Minibinder design against a GntR family transcriptional regulator

The starting design is a 65-residue, three-helix minibinder set against a largely helical surface of a GntR family transcriptional regulator. All structures and binding outcomes here are computed predictions, not measurements.

Target sequence: MTDPAAARPRAEGGAPDEGRNLTASIVNDLGLAIVTQSYRADQPFPTEAELCQRYDASRPVLREAVKMLTAKGLLLARKRAGTVVQPEGSWNLLDPDVLRWMLQRDFSIDLLIDFTEIRMSIEPRAATLAAHSATGPQRRAISEAIQRMFAADQGEGDALDADIAFHVAVLEASNNRFMRQFTGLVETTLRFSIRRTNEYKGVPRASARDHKRVADAILAGEPAVAGARMSDLIRGALELLLVAGKHPLRP

Starting binder sequence: MSKELHEFIVLTLLHHSVDAKYIVEYLQKLDDQGKSDEQILNTFIKMLKLGVSNKKQVDEFAASQ

Residues numbered up to 65 are the binder's, and those above 100 are the target's. Binder helix 1 runs past F107, the F192 to Y200 stretch, and L240 and L241. The following loop meets D210, helix 2 lies along E239 to A244, and helix 3 reaches Y200, V203 and P204. Each round mutates the best design so far, called the parent sequence.

Round 1 combines E7R and L11M in helix 1. E7 touches F107 and forms a salt bridge with R196, while L11 sits among F107, F192, S193 and R196. Compared with the parent sequence, the pair produces much looser predicted binding. The variant has no reliable placement on the target. Arginine facing R196 could repel it, but the two mutations cannot be judged separately.

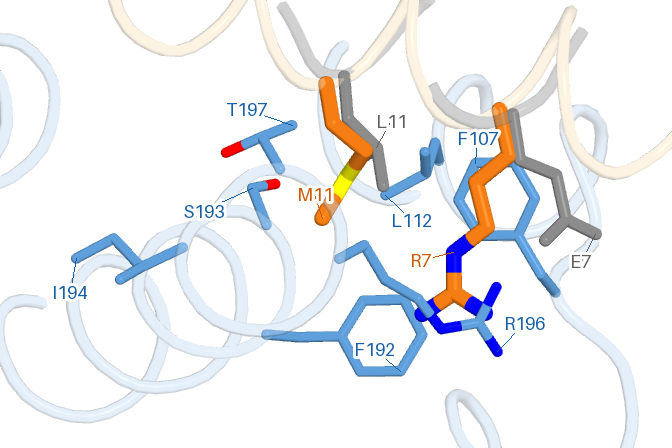
L11M and E7R laid onto the earlier design's pose near F107, F192 and R196, with old side chains gray, new ones orange and target residues blue. Only one of the repeated predictions is pictured each time, with dashes for its possible hydrogen bonds; only those that persist from model to model count as bonds in the text.

Round 2 makes T12V, E25M and K46E. T12 grazes T197 and R205, E25 rests on V243, and K46 has no lasting target contact. The set improves predicted affinity, and all three are carried forward. V12 settles against T197, M25 only brushes V243, and E46 stays clear. Nearby, H15 and H16 gain backbone hydrogen bonds to S207 and A206. Replacing a hydroxyl with a methyl may help seat helix 1, though no single mutation can be credited.

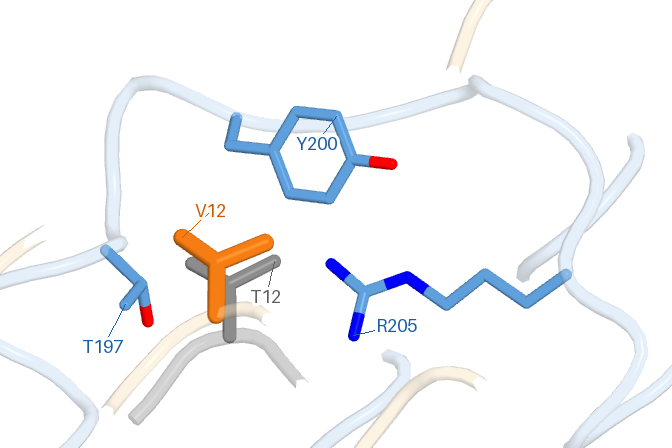
T12V with target residues T197, Y200 and R205.

Round 3 tests H15M. H15 lies against L160 and L190 and hydrogen bonds to D163. Against the parent sequence, the variant loses on predicted affinity. M15 keeps the backbone bond to S207 and touches D163, but cannot donate a side-chain hydrogen bond to it. The site seems to favor a ring that can meet both leucines and a carboxylate.

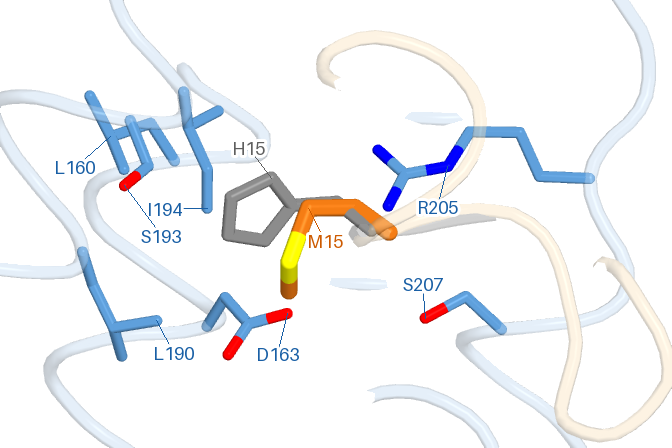
H15M with target residues including L160, D163, L190 and S207.

Round 4 tests L11F alone, changing the leucine nestled among F107, F192, S193 and R196. Next to the parent sequence, this variant is predicted to bind far worse. Its position on the target becomes uncertain. Both side chains are hydrophobic, so shape is the likely problem, with a rigid ring fitting less well than leucine.

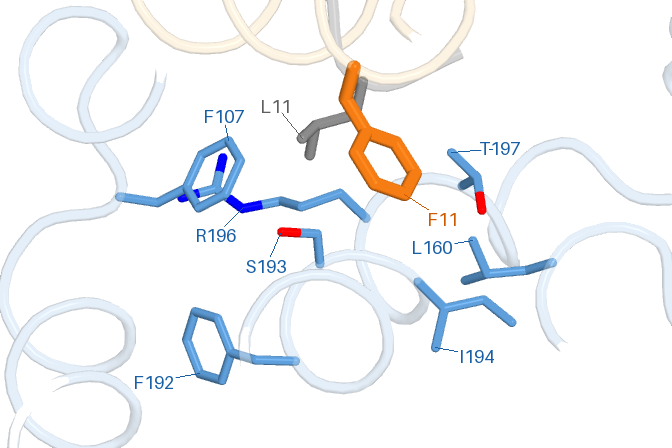
L11F with target residues including F107, F192, S193 and R196.

Round 5 pairs L13A with Q28L. L13 leans on L240, and Q28 hydrogen bonds to the backbone of V243. Together they produce tighter predicted binding, and both join the parent sequence. A13 mostly lets go of L240, while L28 makes a nonpolar contact with V243. H15 also gains contact with S193 and a backbone bond to R205. Leucine may suit the valine, and a smaller residue 13 may let the helices settle, but their contributions are not separated.

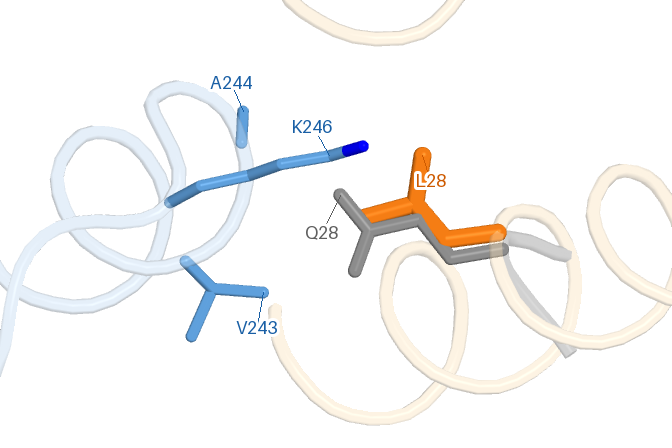
Q28L with target residues V243, A244 and K246.

Round 6 introduces L14F, where the leucine fits against A237, L240 and L241. The mutation greatly weakens predicted affinity. F14 keeps all three contacts and adds L190, yet the backbone bonds from H15 to R205 and from H16 to A206 disappear. The larger ring may shift the end of helix 1, costing more than the extra contact returns.

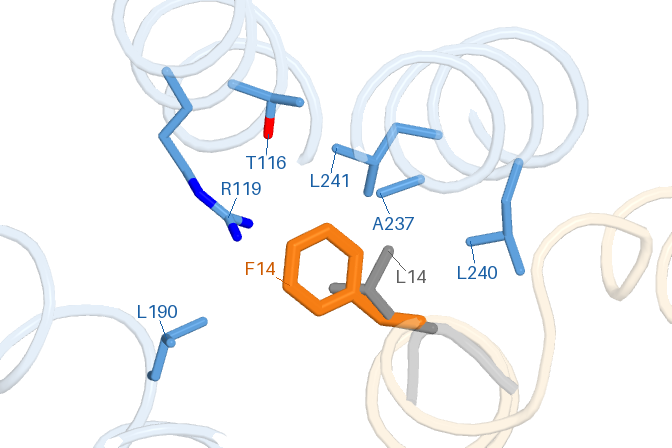
L14F with target residues including L190, A237, L240 and L241.

Round 7 combines L11F, V18L and K21L. L11 occupies its site by F107 and F192, V18 touches L233 and bonds through its backbone to D210, and K21 forms a salt bridge with E239. The variant loses heavily to the parent sequence on predicted affinity. No dependable bound arrangement emerges. L11F did the same alone, so little can be learned about the other two, although leucine cannot replace the charge of K21.

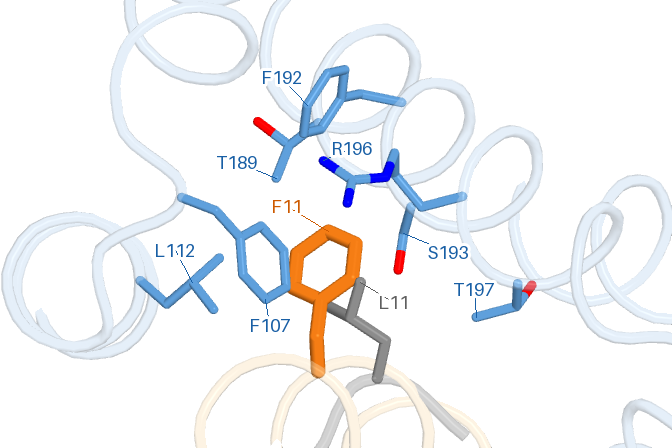
L11F with target residues including F107, L112, F192 and R196.

Round 8 tries L14A, again at the leucine that meets A237, L240 and L241. This variant is expected to bind far worse than the parent sequence. A14 makes only glancing contact with A237 and L240 and no longer reaches L241. Taken with L14F, this suggests a hydrophobic site that alanine underfills and phenylalanine crowds.

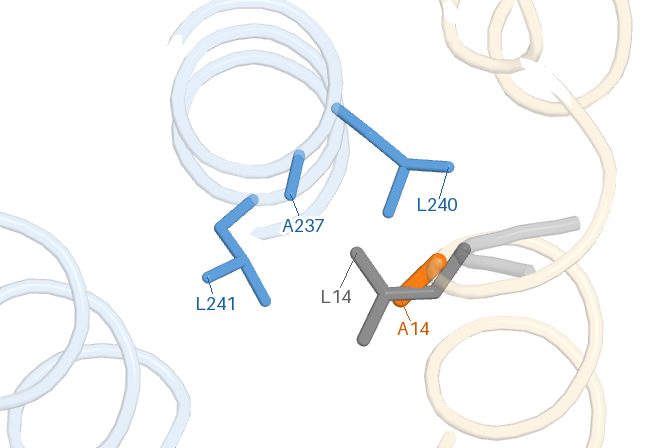
L14A with target residues A237, L240 and L241.

Round 9 makes H6L near the start of helix 1, where the histidine hydrogen bonds to the backbone of A244. It produces tighter predicted binding and is carried forward. L6 gives up that bond and rests against I109, while H15 loses its backbone bond to S207. The likely gain is nonpolar burial against the isoleucine, which can outweigh a hydrogen bond that competes with water.

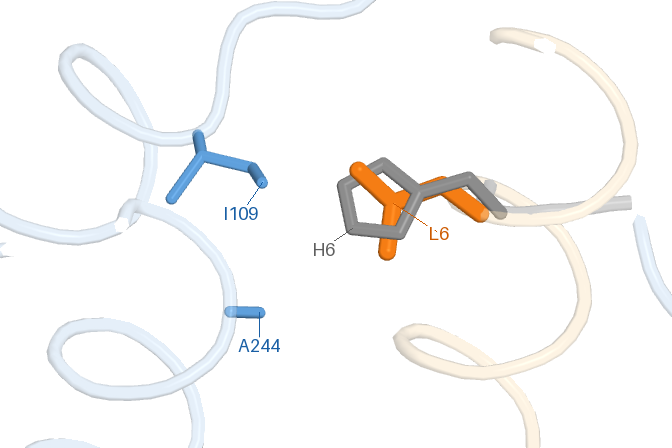
H6L with target residues I109 and A244.

Round 10 pairs L6S with E7L. L6 contacts I109, and E7 touches F107 and holds the salt bridge to R196. The pair sharply weakens predicted affinity. S6 finds no stable partner, and L7 lies against F107 and S108, away from R196. V10 also leaves F107, and L11 leaves F192. Losing a nonpolar contact and a charge pair together probably loosens helix 1, in unknown shares.

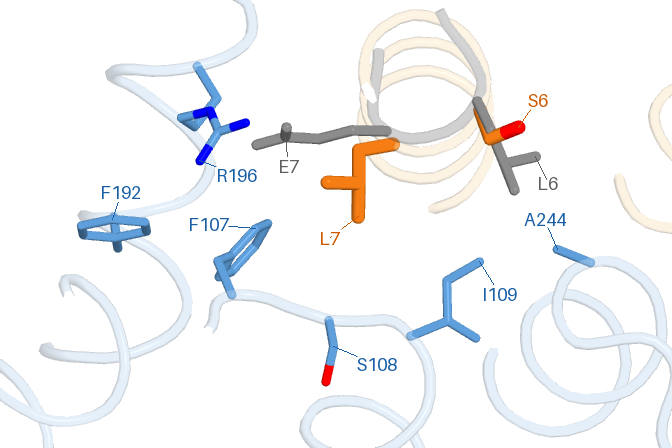
E7L and L6S with target residues including F107, S108, I109 and R196.

Round 11 makes H16E and L41Y. The backbone of H16 hydrogen bonds to those of A206 and S207, and L41 in helix 3 skims Y200. Against the parent sequence, the variant loses on predicted affinity. E16 bonds to the backbone of R205 instead, and Y41 comes to rest on Y200. The added aromatic contact may not repay the lost backbone pairing, though neither mutation is tested alone.

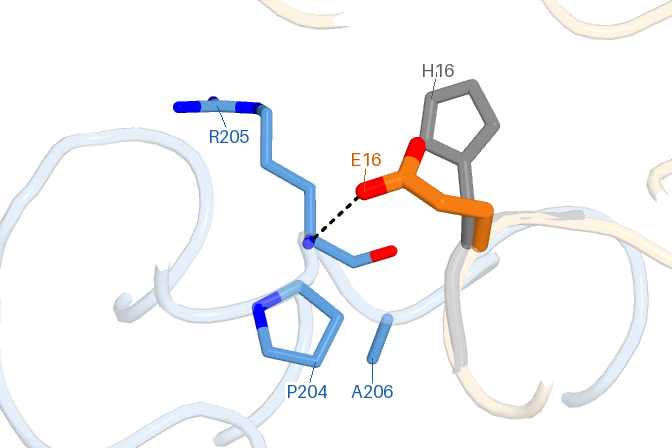
H16E with target residues P204, R205 and A206.

Round 12 combines E7K, V18I and L48R. E7 pairs with R196, V18 meets D210 and L233, and L48 lies on V203. The variant is predicted to bind worse than the parent sequence. K7 retains only F107, I18 keeps the contacts of valine, and R48 moves to E199, bonding to its backbone. F8 loses Y200, and L11 loses F192 and R196. The broken salt bridge is a plausible cause, but leaving V203 could also contribute.

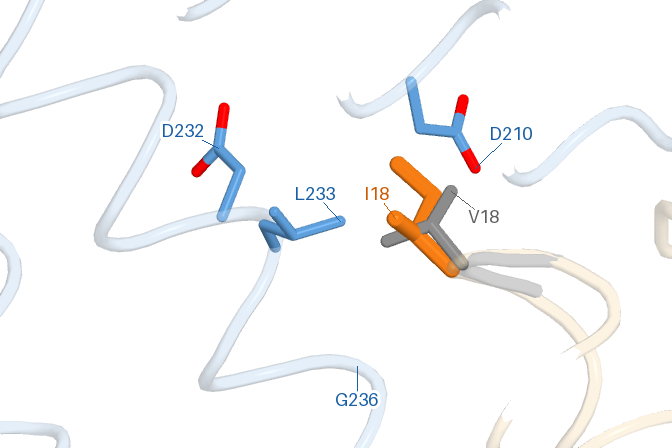
V18I with target residues D210, D232, L233 and G236.

Round 13 tests K21E in helix 2. The lysine lies along E239 and L240 and forms a salt bridge with E239. The mutation produces much looser predicted binding. E21 touches the same residues but places a negative charge beside E239, and V24 loses A244. Turning attraction into repulsion is the likely explanation, and new contacts from the binder's N-terminus to L249 and R250 do not compensate.

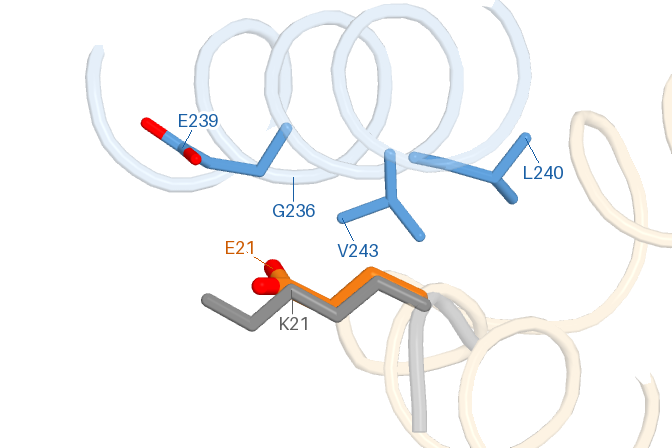
K21E with target residues G236, E239, L240 and V243.

Round 14 combines L11F, L14R and K49R. L11 sits by F107 and F192, L14 meets A237, L240 and L241, and K49 brushes P204. The set greatly weakens predicted affinity. F11 relocates to L160, I194 and Y200, R14 bonds to the backbones of T189 and L190, and R49 rests on P204. E7 loses its salt bridge. Helix 1 appears to shift, plausibly because neither replacement suits its leucine's site.

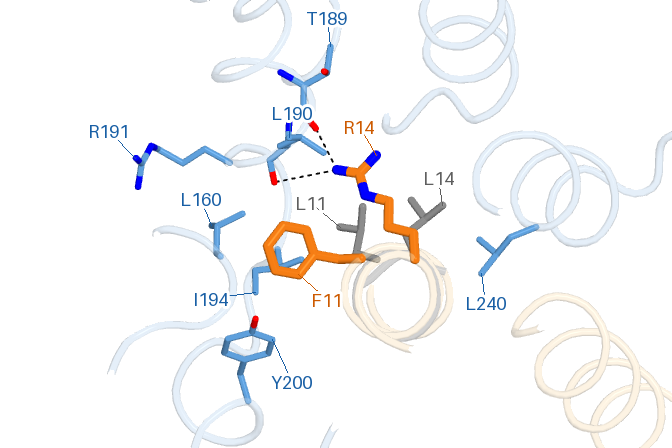
L11F and L14R with target residues including L160, L190, I194, Y200 and L240.

Round 15 pairs E7N with L11F, changing two residues that both touch F107 and R196. The variant loses to the parent sequence on predicted affinity by a wide margin. Neutral N7 keeps F107 but loses R196, and V10 moves from F107 to L240. F11 retains all of leucine's partners here, so its contacts alone do not explain the drop. An awkward ring fit and the missing salt bridge may both contribute.

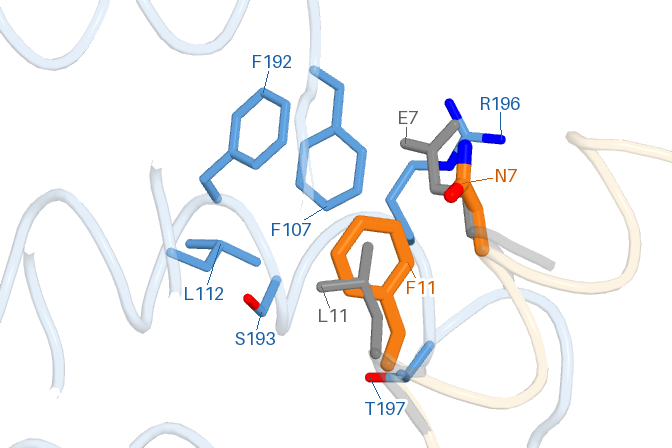
L11F and E7N with target residues including F107, F192, S193 and R196.

The best design overall comes from round 9 and carries H6L, T12V, L13A, E25M, Q28L and K46E. It is predicted to bind far better than the start, with a confidently modelled interface.

Final binder sequence: MSKELLEFIVLVALHHSVDAKYIVMYLLKLDDQGKSDEQILNTFIEMLKLGVSNKKQVDEFAASQ

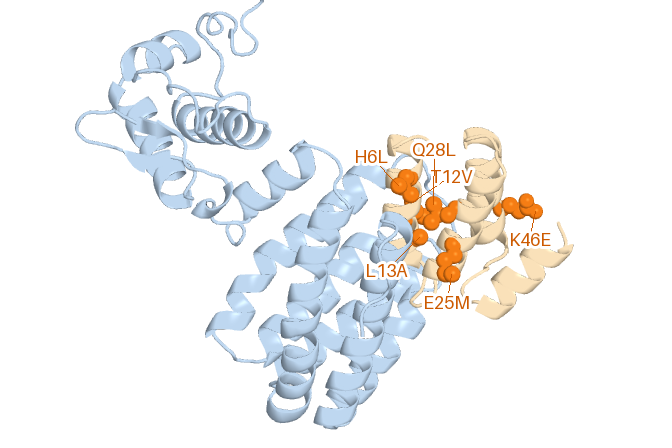
The whole final complex, with the target pale blue, the binder pale orange and side chains that differ from the start as orange spheres.

The predictions favor a binder whose first helix carries the interface with well-fitted aliphatic side chains: L6 against I109, L11 among F107, F192, S193 and R196, and L14 against A237, L240 and L241. They favor histidine at 15 to hydrogen bond with D163, and a positive charge at 21 opposite E239. A negative charge at 7 opposite R196 also looks preferred, although every replacement there comes with other mutations. The best design keeps backbone bonds from H16 to A206 and S207 and from V18 to D210, and sets nonpolar residues against T197, V203 and V243, with less evidence for each individually. The predictions argue against phenylalanine at 11 or 14, shrinking 14 to alanine, losing the hydrogen-bonding side chain at 15, and placing like charges across either salt bridge.